Client: The target is a DUF5615 family PIN-like protein from Bacteroidota.

Target sequence: MNFLVDANLPKYFAFFHHPQFSFVSDLDPGMSDTAIWNYALNHDLIILTRDADFFSRSLLATHKPKVVFFRFGNMTLEQMHIFFTENWERIIKAIESNYLVVATPHEINVVI

Starting minibinder: SELRELIKGVRELKKEMEEELEEAEKEGKPEAREMIEQMLKNMVTLPMNPDLLEQFREALRAVKGGAKSFTLRLKV

Folding the sequences together gives this model.
């Protein structure tokens, strides 16, 4: 599994320091949501984002990339690190068979 | 025991889903077929517990009632 990290997630977050993560900011810092969407689809990348636009697109599209939508609110980097450390395996298992996962501080919602 | 009941419930639900999958294919209902296939995949990949098992039961009832989507909730 390979991921495309949207600019609204911290690029230098230690958890993303791995070859499987690519960053929108490295491709084109001004990349539109449509361009990000098409790039992820064409390269078999899972979009990691805090932008509700990708959640909305995923609900309406049939031919689409996989999306993990994070609804964290005002979470510190320390809180994010704890969340990812404890829940990443669960998120990966959920997105393996699904096109949309919504992660909140208290629930991982799997849209089927 | 709880584990034995969970295993029994999962096996029964998988059988019911497979029967509904056959009915959906026979009746030409591609949206229901796709949802049931996706539920079966999730039952393999997600860690099962009694709450999640009941959520899958609700999802199957929703599909039988014509639903095109269902949201599974995994507590953190």
């Amino acid at each position: 599994m390979n991921f495309l990290v949207d600019a609204n997630l911290p690029k230098y977050f230690a958890f993303f320091h791995h070859p499987q993560f690519s960053f929108v900011s490295d491709l084109d810092p001004g990349m539109s949501d449509t361009a990000i969407w098409n790039y992820a689809l064409n390269h078999d990348l899972i979009i990691l984002t805090r932008d509700a636009d990708f959640f909305s697109r995923s609900l309406l599209a049939t031919h689409k990339p996989k999306v993990v939508f994070f609804r964290f609110g005002n979470m510190t980097l320390e809180q994010m690190h704890i969340f990812f450390t404890e829940n990443w395996e669960r998120i990966i298992k959920a997105i393996e068979s699904n096109y949309l996962v919504v992660a909140t501080p208290h629930e991982i919602n799997v849209v089927i | 025991s709880e584990l034995r009941e969970l295993i029994k419930g999962v096996r029964e639900l998988k059988k019911e889903m497979e029967e509904e999958l056959e009915e959906a294919e026979k009746e030409g209902k591609p949206e229901a077929r796709e949802m049931i296939e996706q539920m079966l995949k999730n039952m393999v990949t997600l860690p099962m517990n009694p709450d999640l098992l009941e959520q899958f039961r609700e999802a199957l009832r929703a599909v039988k009632g014509g639903a095109k989507s269902f949201t599974l909730r995994l507590k953190v």

Consultant: All structures and binding outcomes here are computed predictions, and none comes from an experiment.

Client: The first trial is L46D, in a binder loop where the leucine rests against target A94. What happens?

Consultant: By the model, the variant is less likely to bind, so the starting design remains the template. No reliable complex emerges. Aspartate probably pays too much to shed its water beside alanine's methyl group.

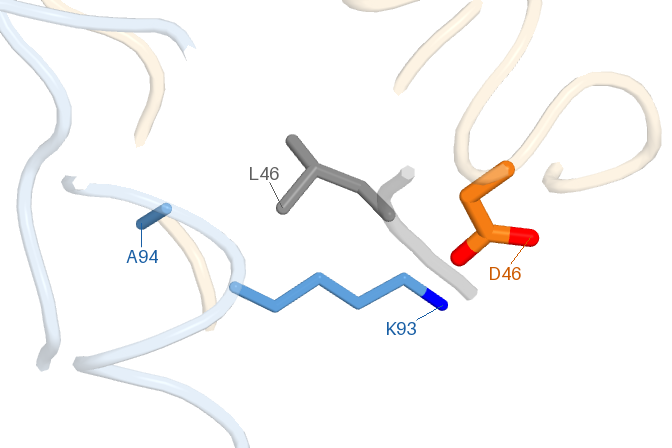
L46D near target K93 and A94, with the old side chain gray, the new one orange and target residues blue. The close-ups each come from a single predicted structure, whose polar contacts are dashed; a bond that most other predictions lack is treated as absent in the text.

Client: And F70Y, in the binder's strand? F70 packs against target I112, and their backbones hydrogen-bond.

Consultant: Predicted binding is about the same, and the template stays. Tyrosine preserves both interactions, so its hydroxyl seems tolerated without adding anything.

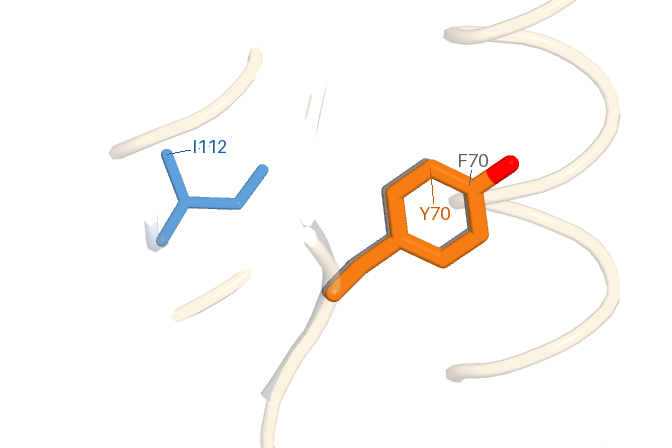
F70Y beside target I112.

Client: What about N42T, in the binder's second helix, where asparagine hydrogen-bonds to target N98?

Consultant: The model finds this far more likely to bind, and it becomes the template. Threonine keeps the N98 bond. Binder T45 gains a hydrogen bond to the backbone of target K93, and binder L46 packs against K93, although binder F70 loses its packing on I112. The more compact side chain may let the helix settle better against the target.

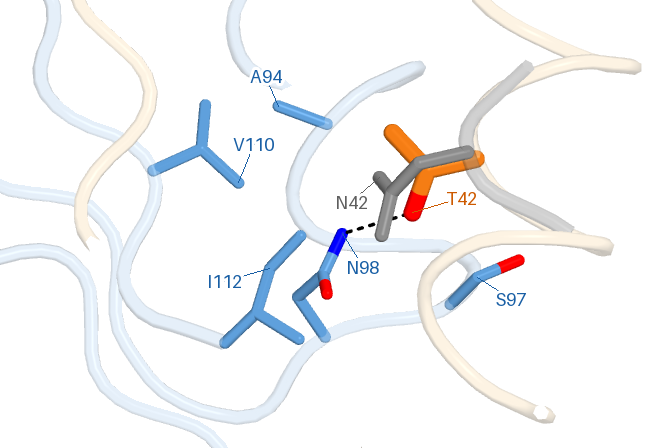
N42T among target A94, S97, N98, V110 and I112.

Client: Next is L74I. This strand leucine touches target R90, I108 and V110, and pairs with I108 through the backbone.

Consultant: That makes binding less likely in the model, so leucine stays. Isoleucine, which branches nearer the backbone, no longer reaches V110. Binder K75 also loses its backbone hydrogen bond to target R90, and binder V76 leaves target F83. The change in shape may unsettle the end of the strand.

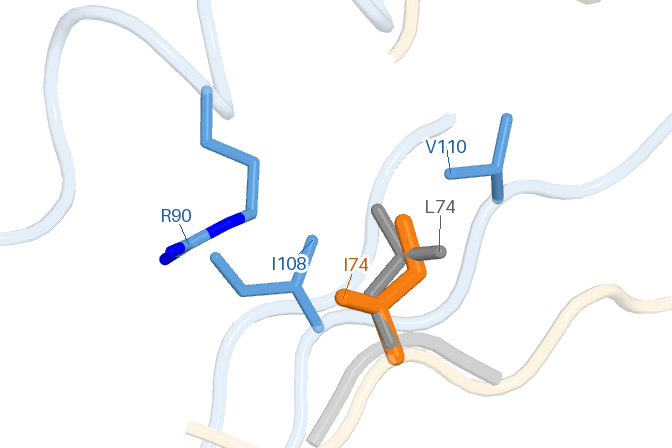
L74I with target R90, I108 and V110.

Client: Q38, in the binder's second helix, hydrogen-bonds to target N98. How does Q38E fare?

Consultant: It is predicted to be far less likely to bind and is dropped. The model cannot place the binder with confidence. Glutamate replaces a hydrogen-bond donor with a negative charge, which this site apparently accommodates poorly.

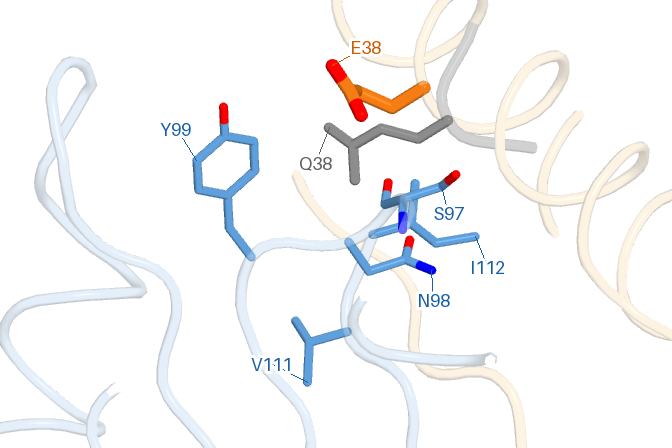
Q38E near target S97, N98, Y99, V111 and I112.

Client: And Q38E/K68L? Besides Q38's bond to N98, this involves a loop lysine that only grazes target I112.

Consultant: Again the model makes binding far less likely, and the template is unchanged. There is no dependable pose. Q38E alone does as much, so we learn only that K68L does not rescue it.

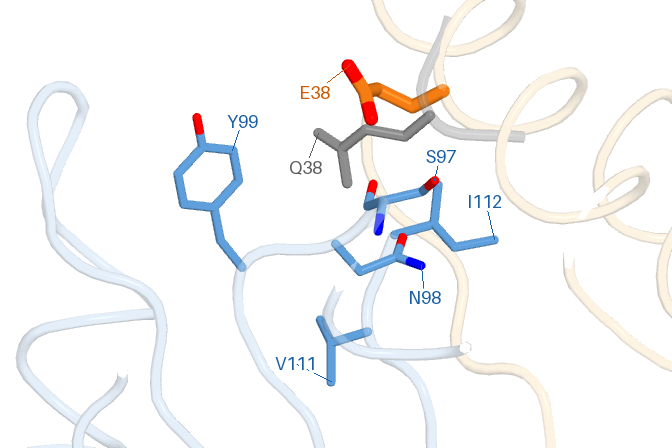
Q38E, from the paired mutations, near target S97, N98, Y99, V111 and I112.

Client: I7R is in the binder's first helix, where isoleucine has no lasting contact with the target.

Consultant: This design is far more likely to bind, by the model, and takes over as the template. Arginine has no lasting contact either, and the only addition is binder V76 packing against target P105. The contacts do not explain so large a gain; an effect on the binder's own fold or charge is possible.

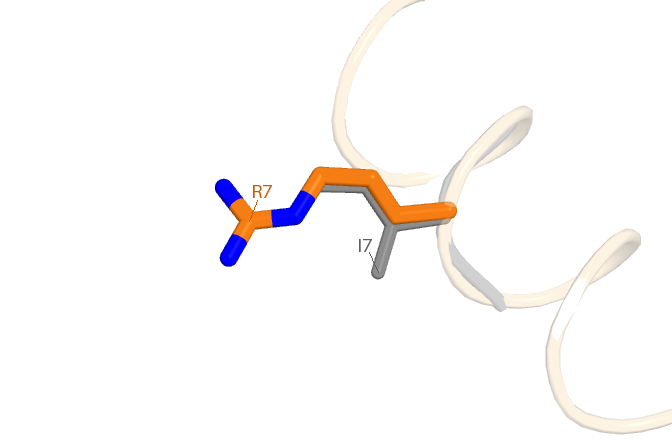
I7R, with no target residue near enough to be drawn.

Client: What of F70L/V76W? F70 pairs with the backbone of target I112. The terminal V76 touches target F83, N87, P105, H106, E107 and I108, and bonds to the H106 backbone.

Consultant: The predicted chance of binding falls sharply, and neither mutation is kept. L70 retains the pairing and packs against I112. W76 touches N87, R90 and I108 but gives up valine's other contacts, including the H106 bond. Binder K75 loses its R90 bond and replaces binder R73 against E107. Tryptophan may be too bulky here, though this trial cannot separate the mutations.

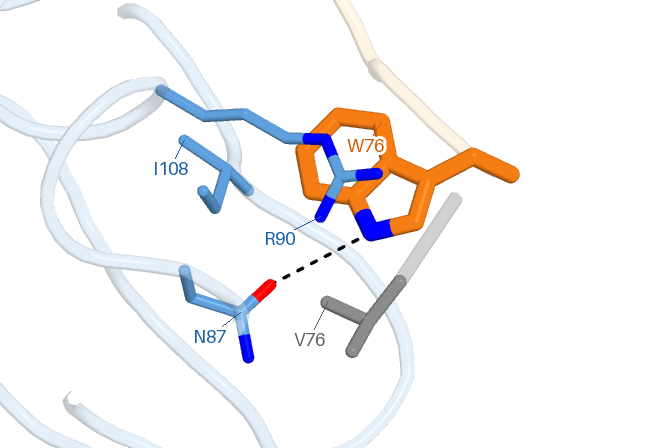
V76W with target N87, R90 and I108, the old binder laid onto the new pose.

Client: Now F70Y/K75P, both in the strand. F70 bonds to the backbone of target I112, and K75's backbone bonds to target R90.

Consultant: Together they make the design more likely to bind, by the model, and both enter the template. The bonds persist, and binder Q38 now packs against I112. Since F70Y made no difference on the starting design, proline is the likelier contributor, perhaps by holding the backbone in a shape suited to R90.

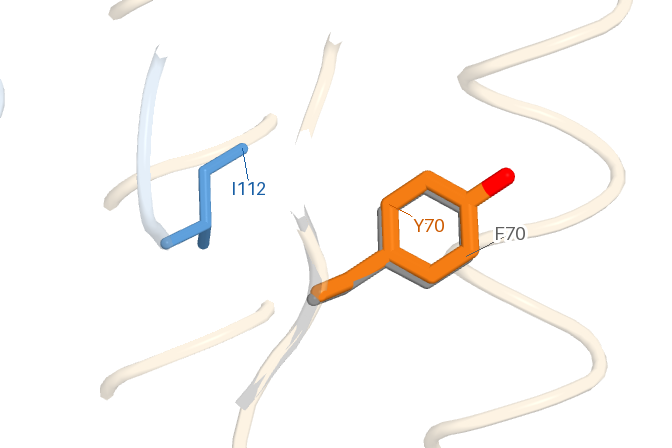
F70Y, from the paired mutations, beside target I112.

Client: What does L74I do on this template? Leucine here packs against target I108 and V110 and pairs with I108.

Consultant: This time the model sees little difference, and leucine is retained. Isoleucine still misses V110, but the neighboring R90 bond survives. Perhaps P75 steadies the strand enough to absorb the change, though other template mutations could matter too.

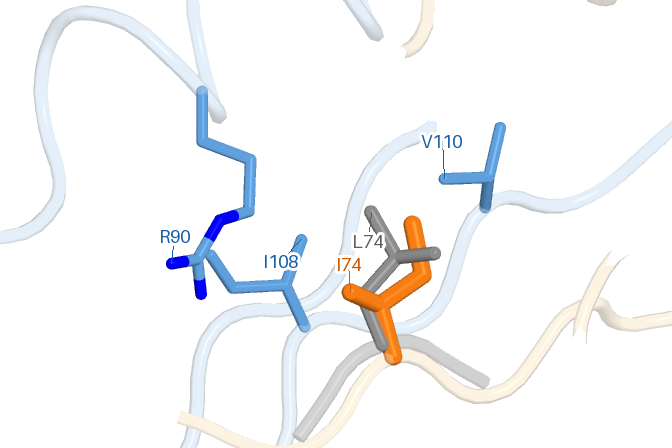
L74I with target R90, I108 and V110.

Client: And T42D, replacing the helix threonine that hydrogen-bonds to target N98?

Consultant: Binding becomes far less likely, by the model, so threonine stays. Aspartate bonds to both S97 and N98, and binder Q38 bonds to the S97 backbone. However, binder T45 loses its bond to target K93, and binder V76 its packing on target I108. The added hydrogen bonds probably cannot repay the cost of partly burying a charge and shifting the helix.

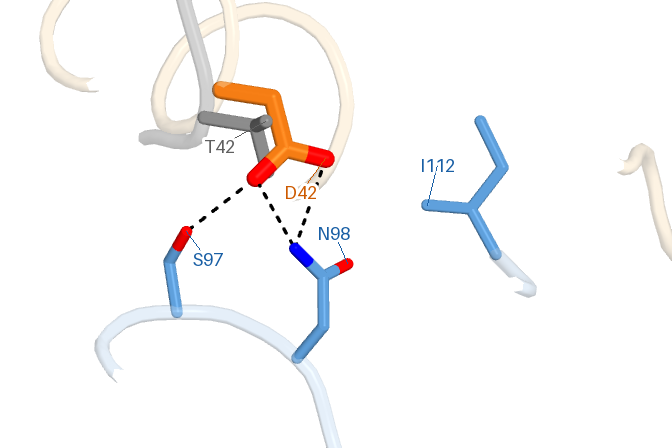
T42D with target S97, N98 and I112.

Client: L6I changes a first-helix leucine with no consistent target contact.

Consultant: The design is about as likely to bind as before, by the model, and the template stands. Isoleucine also stays off the target, and such a conservative swap probably disturbs little.

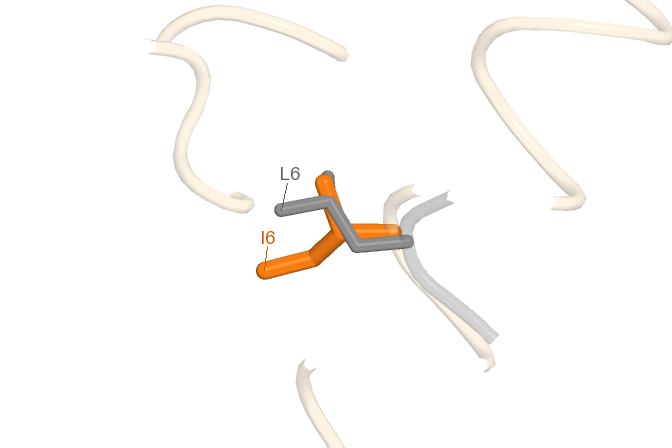
L6I, with no target residue close enough to show.

Client: T42N/P75K restores two starting residues. T42 bonds to target N98, and P75's backbone to target R90.

Consultant: The model rates it less likely to bind, so both reversions are discarded. N42 still bonds to N98 and binder Q38 gains a bond to the S97 backbone, but K75 only brushes R90 and H106. Binder T45 and L46 lose their hold on target K93, and V76 leaves target P105. The K93 losses mirror the gains from N42T, though either reversion could contribute to the outcome.

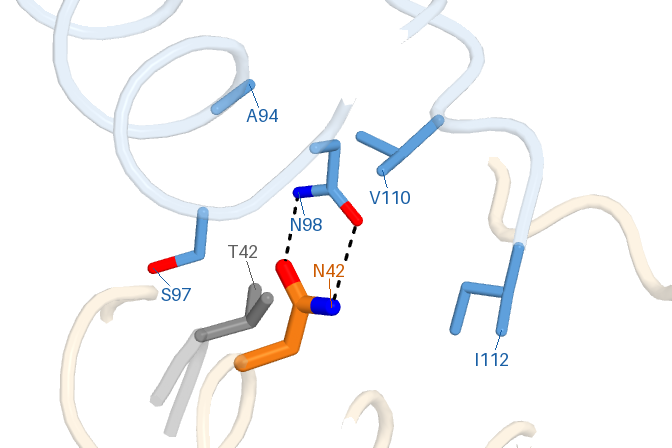
T42N, from the paired mutations, among target A94, S97, N98, V110 and I112.

Client: What about Y70F alone, where tyrosine pairs with the backbone of target I112?

Consultant: The predicted likelihood of binding hardly moves, and tyrosine remains. Phenylalanine makes the same backbone bond. With the hydroxyl dispensable, the earlier gain from F70Y/K75P points to proline.

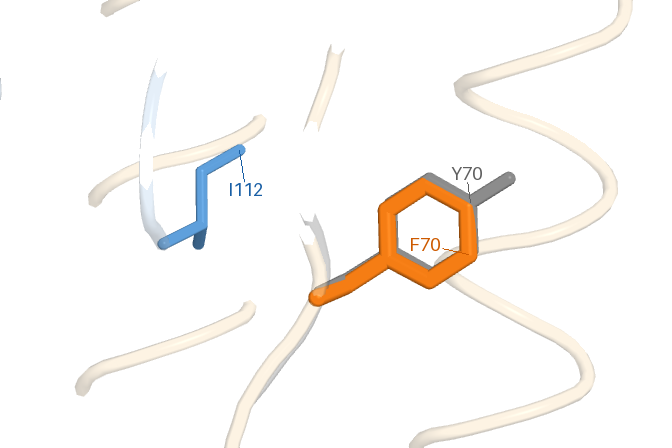
Y70F beside target I112.

Client: Then L74K, at the strand leucine that lies against target I108 and V110.

Consultant: Lysine leaves the design far less likely to bind in the model and is rejected. No trustworthy arrangement of the chains appears. A charged group probably cannot be accommodated against those hydrophobic side chains.

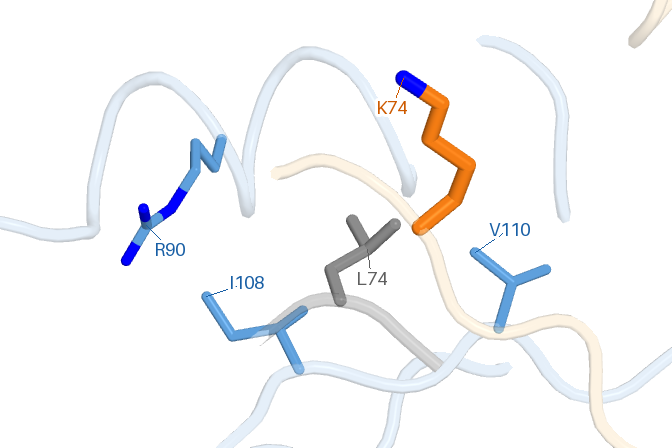
L74K with target R90, I108 and V110.

Client: And L74A, at that same contact with I108 and V110?

Consultant: It too is far less likely to bind, by the model, and leucine stays. Alanine keeps the backbone bond to I108 but none of the packing. Binder Q38 also loses target N98 and I112, and binder V76 loses target F83. Backbone pairing seems insufficient without hydrophobic bulk, which isoleucine partly supplies.

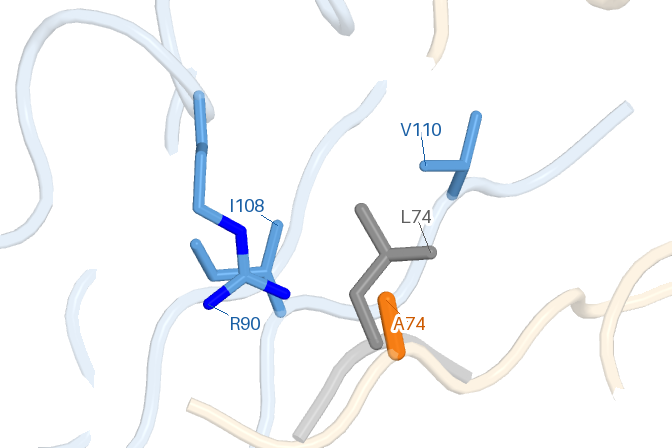
L74A with target R90, I108 and V110.

Client: How about T45I/R73E? In the helix, T45 bonds to the backbone of target K93. In the strand, R73 packs against target E107 and forms a salt bridge with it.

Consultant: The model judges the pair far less likely to bind, and the template holds. The binder's position becomes uncertain. Isoleucine lacks threonine's hydroxyl, and glutamate would face a like charge at E107. Either could be responsible, as neither is tested alone.

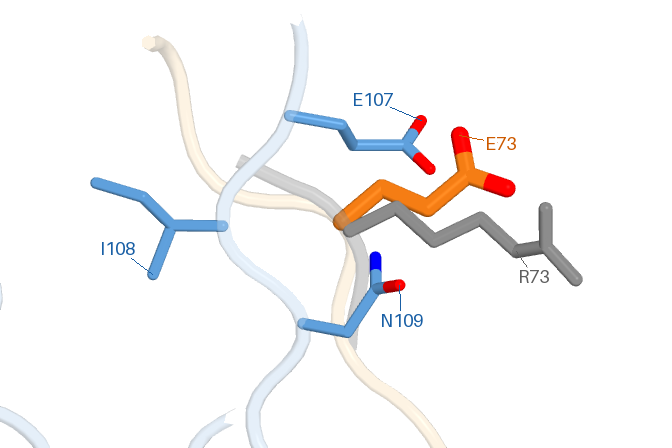
R73E with target E107, I108 and N109, the variant laid onto the earlier design's pose.

Client: Which design is best overall?

Consultant: The one carrying I7R/N42T/F70Y/K75P. It has a confidently predicted interface and, by the model, is far more likely to bind than the starting design.

Final sequence: SELRELRKGVRELKKEMEEELEEAEKEGKPEAREMIEQMLKTMVTLPMNPDLLEQFREALRAVKGGAKSYTLRLPV

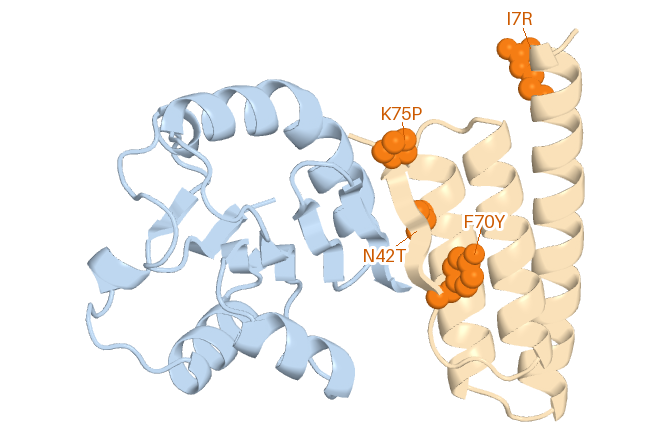
The whole final complex, with the target pale blue, the binder pale orange and side chains that differ from the start as orange spheres.

Client: What does this target want from a binder?

Consultant: The predictions favor a strand that pairs with the target's backbone, through binder positions 70, 72, 74 and 76 against target I112, V110, I108 and H106. L72 and L74 supply hydrophobic packing, with isoleucine at 74 tolerated only on the later template. Position 70 accepts phenylalanine or tyrosine. R73 complements target E107, proline is favored at 75, and the small V76 fits near target F83 and P105.

Alongside, the binder's second helix covers target I112 with M35 and M39 and offers neutral polar groups: Q38 and T42 to target N98, and T45 to the K93 backbone. Binder L46 adds hydrophobic contact with K93 and A94. Away from the interface, arginine is favored at 7, for unclear reasons.

The predictions argue against acidic residues at binder positions 38, 42 and 46, and against lysine or alanine at 74. Tryptophan at 76, isoleucine at 45 and glutamate at 73 also look unfavorable, although each appears only in a paired trial.